# Side-chain replacements in a minibinder against a PIN family toxin

The target is a putative PIN family toxin from a toxin-antitoxin system of Candidatus Uhrbacteria. Its binding site is a mostly helical surface with a nonpolar middle, bordered by loops and charged side chains.

Target sequence: MAQPPRVILDTSVIIAGLISPHGGSAKVIQACCRGTLLCAVSDSTGDEISRNIDKVGGGVLPGYRALLSSGLGVVNPTSSAVDSFTSFTDPDDAHLLAACDEWEADYLVSLNRKHLLGNERAQSSVRARIITPKKLIEGLGL

The starting minibinder had 64 residues and met this site with two helices.

Starting sequence: DREELRRLKKLLRYFEFIEYDLEEEVKSDPDNPDAQEMLRRVRRFKRELKRLIRKEKRKIEEEQ

Predicted complex (target, then binder):
């Protein structure tokens, strides 16, 4: 029996999918919930969502907690592992590359066009394909 | 403090990425009211985040 593709979701994708239920990020999250994809986030995502998102509203924190309860994985790379990736992308994004490496992700799904999408150094540093929600949906027939 | 300021700036970055994506969706489907409403909502979130960032910077300045 084939294993589902292993997918790391960027915080931008989590937020987008929780506030925009009809968009591509939401469709990827729905595939996670159905088990079509095996999905995880970096441990930094919890910190980023839980402290300040409620001040701006949108129900993101309860939605994120529901995803954790339904089986969304959390990868906690060491500081040393994260530091080893800071030369391949913005330091604020290196934790995602480290999480992909540790968890052996097939895909890193992101909306970050500035530092991840189209960044050949970041792409060369990990086995995971760095990809948008839309292209993942098209490529996998989600 | 400076860690809180960093977290707020990271969150603003994420909403900027989301905004760009929604702007592209509205361009490709201008008659989609869901995408337009989400874009307005994201822009409101960004304004509030910018307000919080200014507040945190003032607190740091007052501590110095």
């Amino acid at each position: 029996m084939a294993q589902p593709p292993r997918v790391i979701l960027d915080t931008s994708v989590i937020i987008a999918g929780l506030i925009s239920p009809h968009g591509g990020s939401a469709k990827v999250i729905q595939a996670c919930c159905r088990g079509t994809l095996l999905c995880a986030v970096s441990d930094s995502t919890g910190d980023e969502i839980s402290r300040n998102i409620d001040k701006v509203g949108g129900g993101v924190l309860p939605g994120y907690r529901a995803l954790l309860s339904s089986g969304l994985g959390v990868v906690n790379p060491t500081s040393s592992a994260v530091d080893s990736f800071t030369s391949f992308t913005d330091p604020d994004d290196a934790h995602l590359l480290a999480a992909c490496d540790e968890w052996e992700a097939d895909y890193l799904v992101s909306l970050n066009r500035k530092h991840l999408l189209g960044n050949e150094r970041a792409q060369s540093s990990v086995r995971a394909r760095i990809i948008t929600p839309k292209k993942l949906i098209e490529g996998l027939g989600l | 403090d400076r860690e809180e300021l960093r977290r707020l700036k990271k969150l603003l970055r994420y909403f900027e990425f989301i905004e760009y994506d929604l702007e592209e969706e509205v361009k490709s489907d201008p008659d989609n009211p869901d995408a337009q409403e989400m874009l307005r909502r994201v822009r409101r979130f960004k304004r509030e985040l910018k307000r919080l960032i200014r507040k945190e910077k003032r607190k740091i300045e007052e501590e110095q």

All structures and binding effects here were predicted by computation, and none was measured in a laboratory. Each mutant was made from the best design so far, the current lead, and compared with it.

## Leu11 to Phe

Leu11, on the binder's first helix, rested against target Asn52 and Ile53. With Phe there, predicted affinity fell. The ring reached target Thr11, Ile15, Asn52 and Val56, but Ile53 lost contact with both this position and binder Phe15. The extra bulk probably disturbed the neighboring packing.

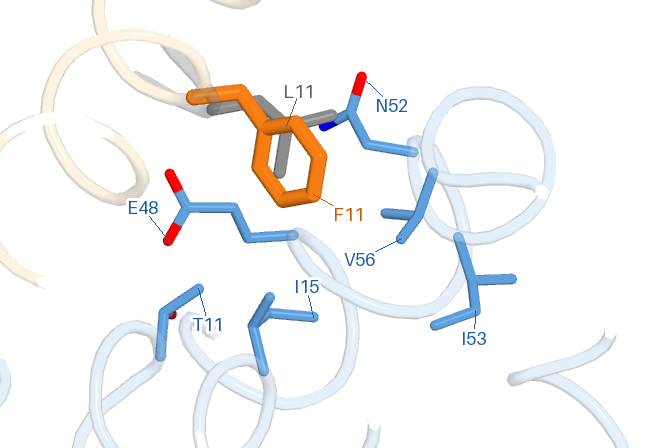
Binder Leu11 to Phe, with the old side chain gray, the new one orange, and target residues including Ile15, Asn52 and Ile53 blue. In every panel, a dashed line is a polar contact in that particular model; the text goes by what most predictions agree on, which may be fewer bonds.

## Leu8 to Asn

Binder Leu8, a turn earlier, also leaned on target Asn52. Replacing it with Asn left predicted affinity about the same, so Leu stayed. The new side chain only grazed Asn52, suggesting that this contact contributed little.

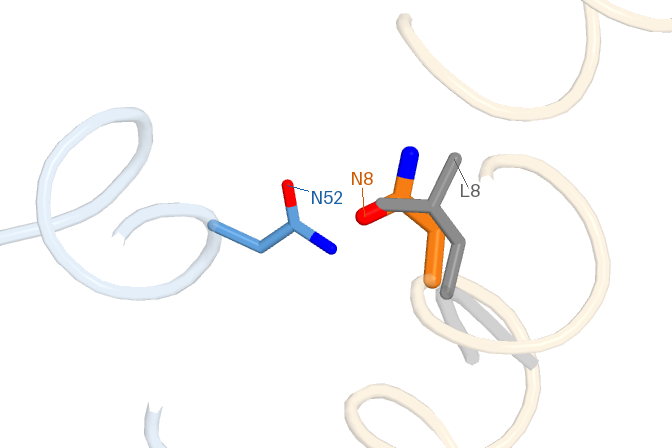
Binder Leu8 to Asn beside target Asn52.

## Tyr20 to Leu

Tyr20 of the binder's first helix lay against Arg113 in a target loop. The Leu mutant ranked about level with the current lead and was not kept. Leu found no consistent partner, and binder Phe45 lost target Gly57, so neither original contact seemed essential.

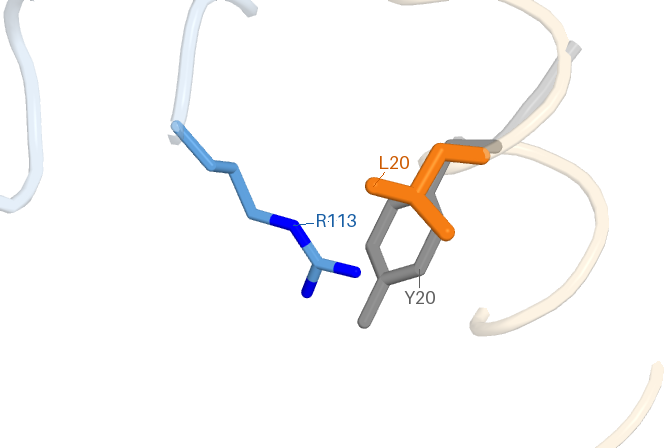
Binder Tyr20 to Leu near target Arg113.

## Met38 to Leu

On the binder's second helix, Met38 touched the target's loop residue Ser20. The Leu replacement underperformed in silico, although it contacted target Ile19 as well as Ser20. The contacts did not explain the loss, but a branched side chain may have fitted less comfortably than flexible Met.

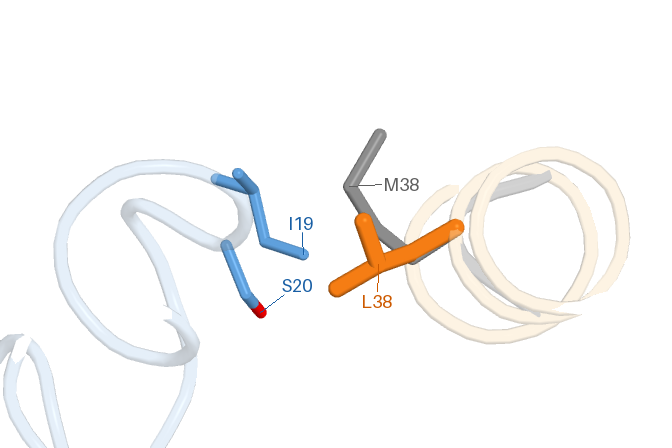
Binder Met38 to Leu with target Ile19 and Ser20.

## Asp21 to Ile

Binder Asp21, on the first helix, sat against target Leu111. Predicted affinity fell sharply with Ile, and the mutant could not be placed reliably on the target. A nonpolar residue might seem a natural partner for leucine, but the small size or charge of Asp may have mattered more.

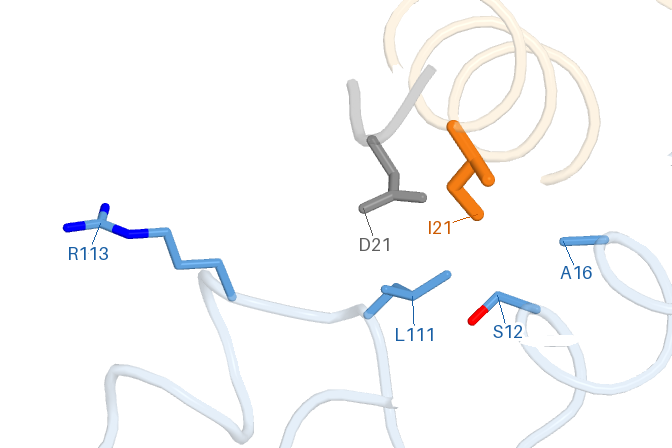
Binder Asp21 to Ile, with target Ser12, Ala16, Leu111 and Arg113.

## Arg7 to Tyr

Arg7 on the binder's first helix lay against target Arg51, bringing like charges together. Predicted affinity rose with Tyr, and this mutant became the current lead. The ring kept contact with target Arg51 and extended to Asp47 and Glu48. It probably helped by removing repulsion while offering a broad surface to those side chains.

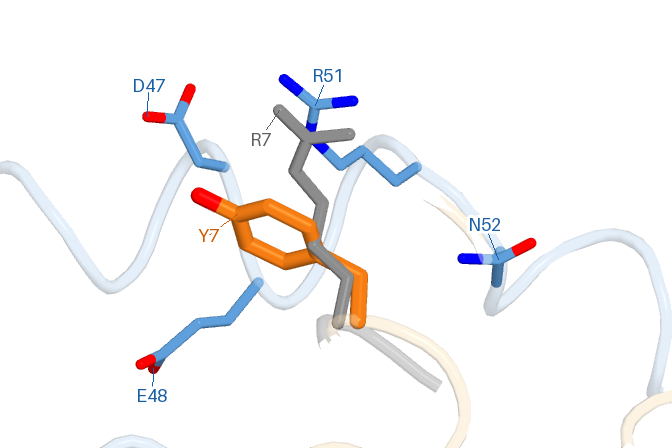
Binder Arg7 to Tyr among target Asp47, Glu48, Arg51 and Asn52.

## Met38 to Gln

Binder Met38, still against target Ser20, was next replaced with Gln, which is similar in length but polar. This mutant ranked far lower, and its bound arrangement was too uncertain to interpret. Together with the Leu result, that suggested a need for both the nonpolar character and the shape of Met.

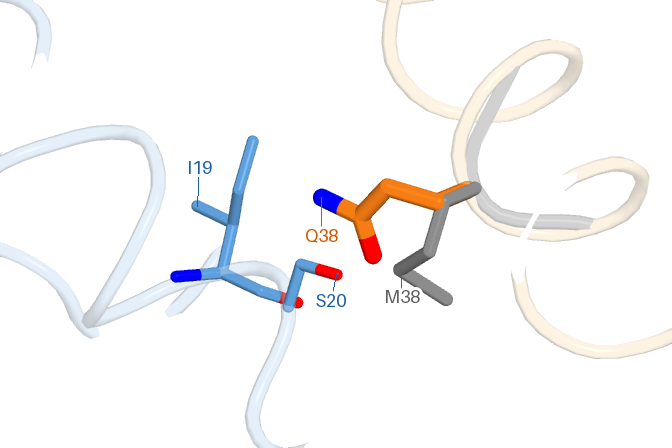
Binder Met38 to Gln, superimposed on the earlier design's pose, near target Ile19 and Ser20.

## Glu48 to Asp

The binder's own Glu48, on its second helix, touched target Val56. Shortening it to Asp had an essentially neutral predicted effect, and Glu was retained. Asp still reached Val56, which may explain the tolerance.

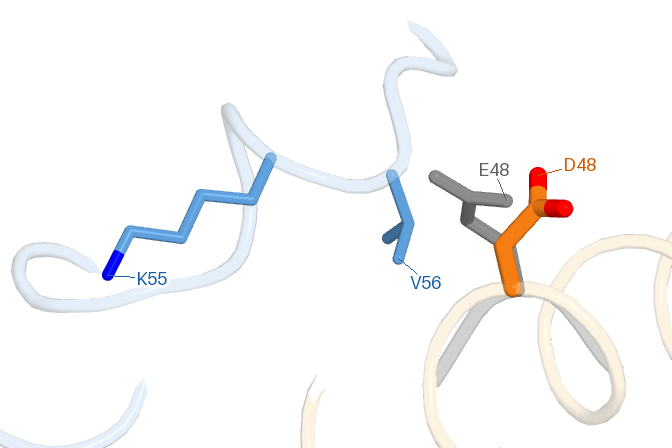
Binder Glu48 to Asp beside target Lys55 and Val56.

## Phe17 to Tyr

In the current lead, first-helix Phe17 lay on the target loop at Leu111 and Asn112. Predicted affinity hardly moved with Tyr, so Phe stayed. Tyr preserved those contacts and added a hydrogen bond to Asn112, which perhaps only repaid the cost of taking polar groups out of water.

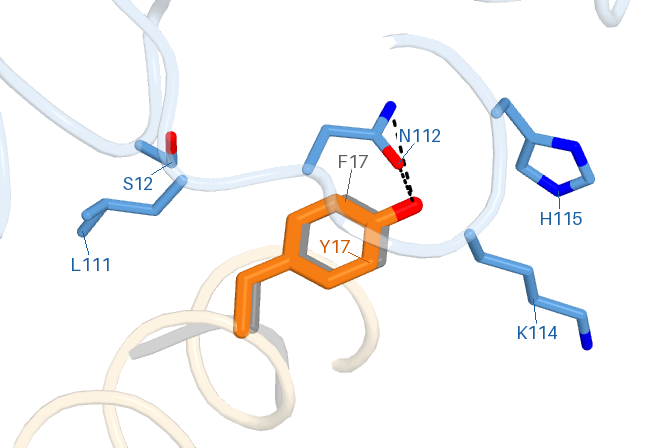
Binder Phe17 to Tyr, with target residues including Leu111 and Asn112.

## Tyr14 to Ala

Binder Tyr14, midway along the first helix, contacted target Thr11 and Ser12 and was hydrogen-bonded to target Glu48. The Ala mutant outperformed the current lead in silico and took its place.

Ala touched only Thr11, and binder Lys10 lost its salt bridge to target Glu48. However, binder Phe17 and Ile18 gained contact with target Ser12, and binder Phe45 with target Gly58. Removing the large ring may have let the helices settle more snugly.

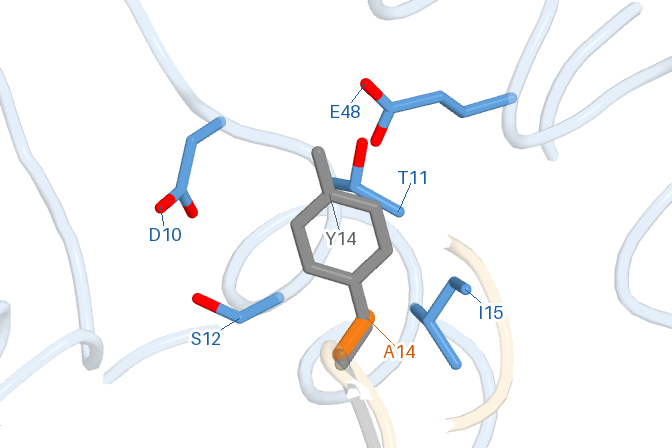
Binder Tyr14 to Ala near target Thr11, Ser12, Ile15 and Glu48.

## Phe17 to Asn

Binder Phe17 now touched target Ser12, Leu111 and Asn112. With Asn, the ranking was much the same, and the replacement was not adopted. Asn kept Leu111 and Asn112 but lost Ser12, while binder Arg6 gained a salt bridge to target Asp92. An aromatic ring appeared optional here.

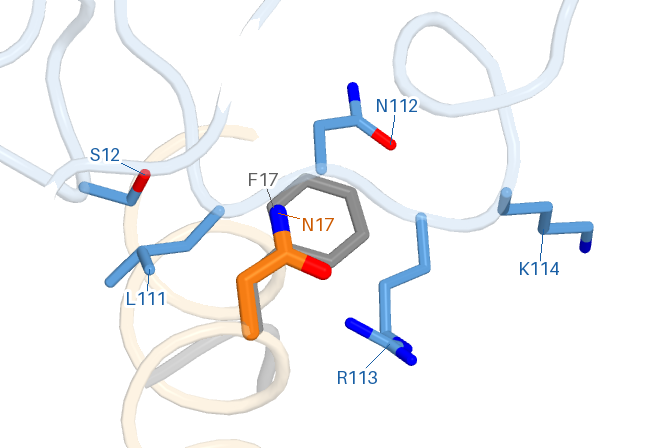
Binder Phe17 to Asn, with target Ser12 and Leu111 through Lys114.

## Tyr7 to His, Lys10 to Arg and Phe17 to Asn

These replacements involved binder Tyr7, which lay across target Asp47, Glu48 and Arg51; binder Lys10, against target Glu48; and binder Phe17, against target Ser12, Leu111 and Asn112. Their combined predicted effect was negative.

His7 retained only Arg51, Arg10 touched target Glu48 and Asp92, and Asn17 lost Ser12. Binder Arg13 also gained a salt bridge to Asp92. Since Asn17 alone had been neutral, reduced packing at position 7 was a plausible cause, though it was not isolated.

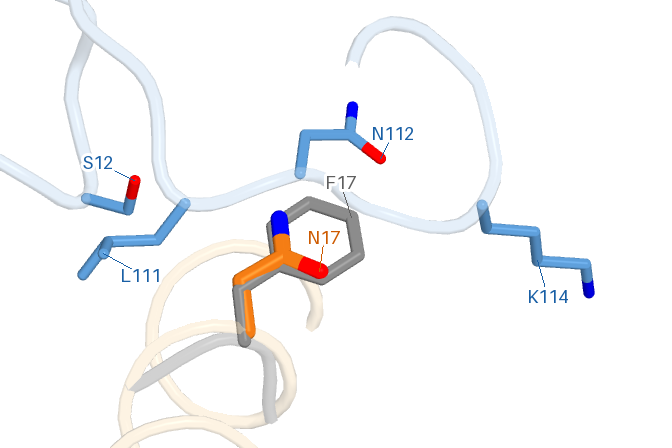
The binder's Phe17 to Asn replacement in this mutant, with target Ser12, Leu111, Asn112 and Lys114.

## Tyr7 to Asp, Leu11 to Met and Tyr20 to Trp

Before these replacements, binder Tyr7 covered the patch around target Arg51, binder Leu11 met target Asn52 and Ile53, and binder Tyr20 met target Arg113. The mutant's predicted affinity was far lower.

Asp7 formed a salt bridge with Arg51, but binder Glu4 lost its own. Met11 traded Ile53 for target Ile15, and Trp20 stayed on Arg113. Binder Phe15 also lost Ile53, and binder Leu8 shifted from Asn52 to target Lys55. The first helix may have been seated less well, but no single replacement could be blamed.

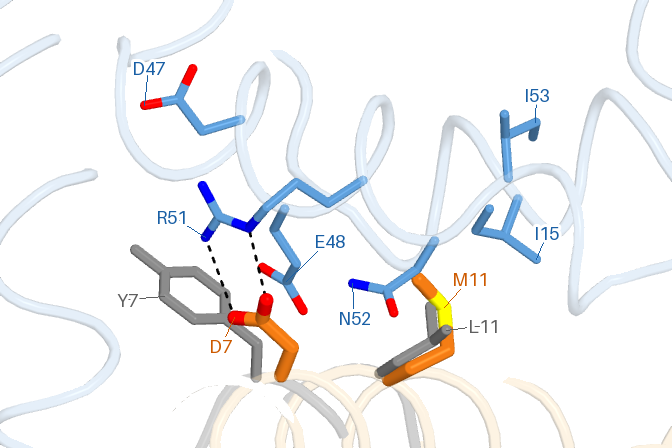
Binder Leu11 to Met and Tyr7 to Asp, with target residues including Ile15, Arg51, Asn52 and Ile53.

## Glu3 to Thr, Ala14 to Gly and Phe15 to Met

Binder Glu3 formed a salt bridge with target Arg51, binder Ala14 touched target Thr11, and binder Phe15 lay on target Ile15 and Ile53. Replacing them together had a strongly negative predicted effect.

Thr3 only brushed Arg51, Gly14 scarcely reached target Ser12, and Met15 kept Ile15 alone. Binder Glu48 also lost target Val56. Lost charge pairing, thinner packing and glycine's tendency to destabilize helices could all have contributed.

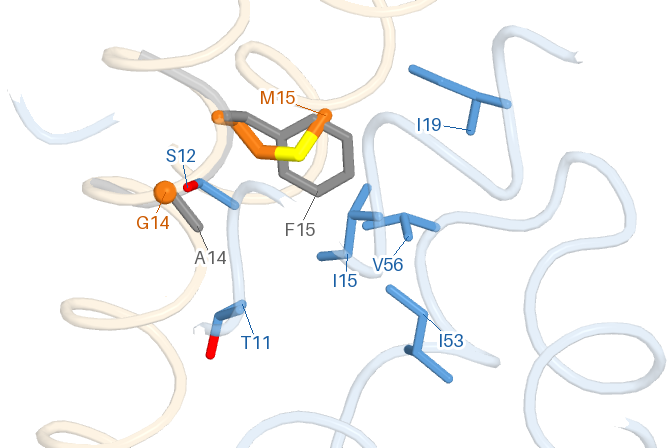
Binder Phe15 to Met and Ala14 to Gly, with target residues including Thr11, Ser12, Ile15 and Ile53.

## Phe45 to Tyr

Phe45, on the binder's second helix, covered target Val56, Gly57 and Gly58. The Tyr mutant performed about equally in silico and was set aside. Tyr touched only Val56, and binder Arg41 lost its hydrogen bond to the backbone of target Ile19. Covering the glycines seemed dispensable.

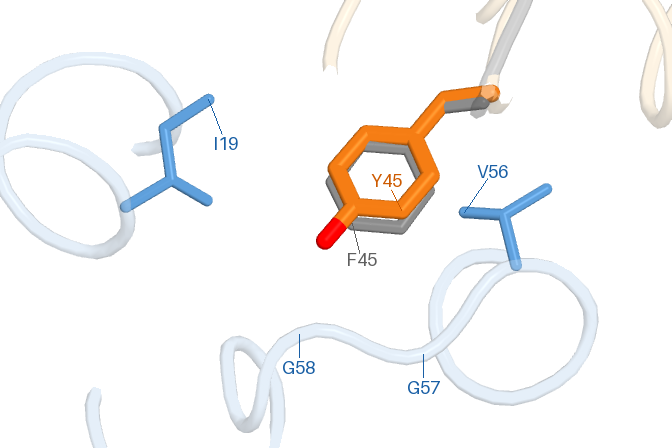
Binder Phe45 to Tyr near target Ile19, Val56, Gly57 and Gly58.

## Leu11 to Tyr

Binder Leu11, still against target Asn52 and Ile53, was replaced with Tyr. The mutant ranked lower. Tyr reached target Thr11, Ile15, Asn52 and Val56 and made a backbone hydrogen bond with target Glu48. Yet Ile53 again lost binder positions 11 and 15, while binder Leu8 moved off Asn52. As with Phe, the ring was probably too bulky.

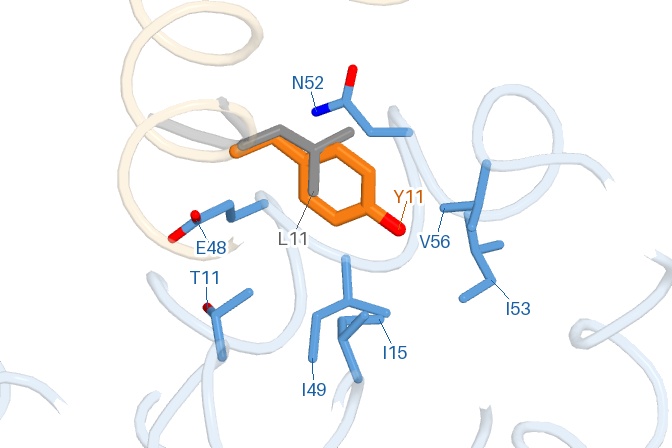
Binder Leu11 to Tyr, with target residues including Ile15, Glu48, Asn52 and Ile53.

## Lys10 to Leu, Tyr20 to Glu and Phe45 to Ile

Binder Lys10 touched target Glu48 without a salt bridge, binder Tyr20 rested on target Arg113, and binder Phe45 spanned target Val56 to Gly58. With all three replaced, predicted affinity was higher, and the mutant became the current lead.

Leu10 contacted target Glu48 and Asp92, Glu20 only skimmed Arg113, and Ile45 kept Val56. Binder Arg6 gained a salt bridge to Asp92, while binder Arg41 added packing against target Ile19 and a hydrogen bond to the Gly58 backbone. These indirect gains may have helped, but the contribution of each replacement remained unknown.

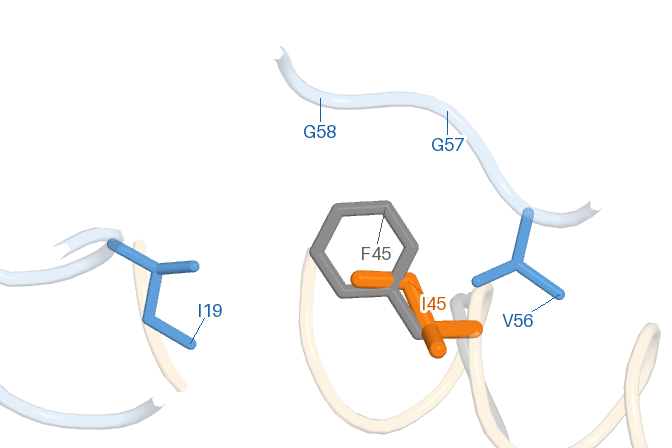
The binder's Phe45 to Ile replacement, with target Ile19, Val56, Gly57 and Gly58.

## The resulting design

That last mutant was the best overall, carrying Arg7 to Tyr, Lys10 to Leu, Tyr14 to Ala, Tyr20 to Glu and Phe45 to Ile. It ranked far higher than the starting design, and its interface was predicted with confidence.

Final sequence: DREELRYLKLLLRAFEFIEEDLEEEVKSDPDNPDAQEMLRRVRRIKRELKRLIRKEKRKIEEEQ

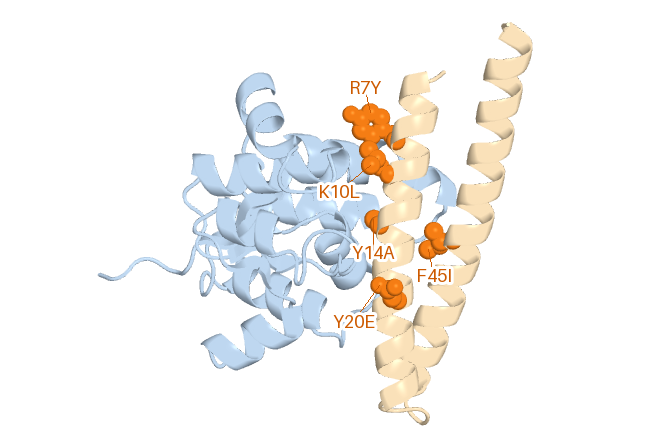
The final complex, with the target pale blue, the binder pale orange, and side chains that differ from the start as orange spheres.

## What this target wants from a binder

At the center, the predictions favored fit over bulk: Leu at binder position 11, Ala at 14, and the retained Phe15 and Ile18 against the target's nonpolar middle. They also favored Tyr over Arg at binder position 7, Asp at 21 and Met at 38.

Around that center, the best model paired binder Glu3 and Glu4 with target Arg51, binder Arg6 and Arg13 with target Asp92 and Asp93, and binder Glu25 with target Lys134. Binder Arg41 held the target backbone, though none of these residues was tested alone. Binder positions 8, 17, 20, 45 and 48 tolerated the single replacements tried, while Leu10, Glu20 and Ile45 were favored as a set.

The predictions argued against aromatic rings at binder position 11, Ile at 21, and Leu or Gln at 38. Every mutant that separated binder Phe15 from target Ile53 ranked lower, so they favored preserving that packing over adding contacts nearby.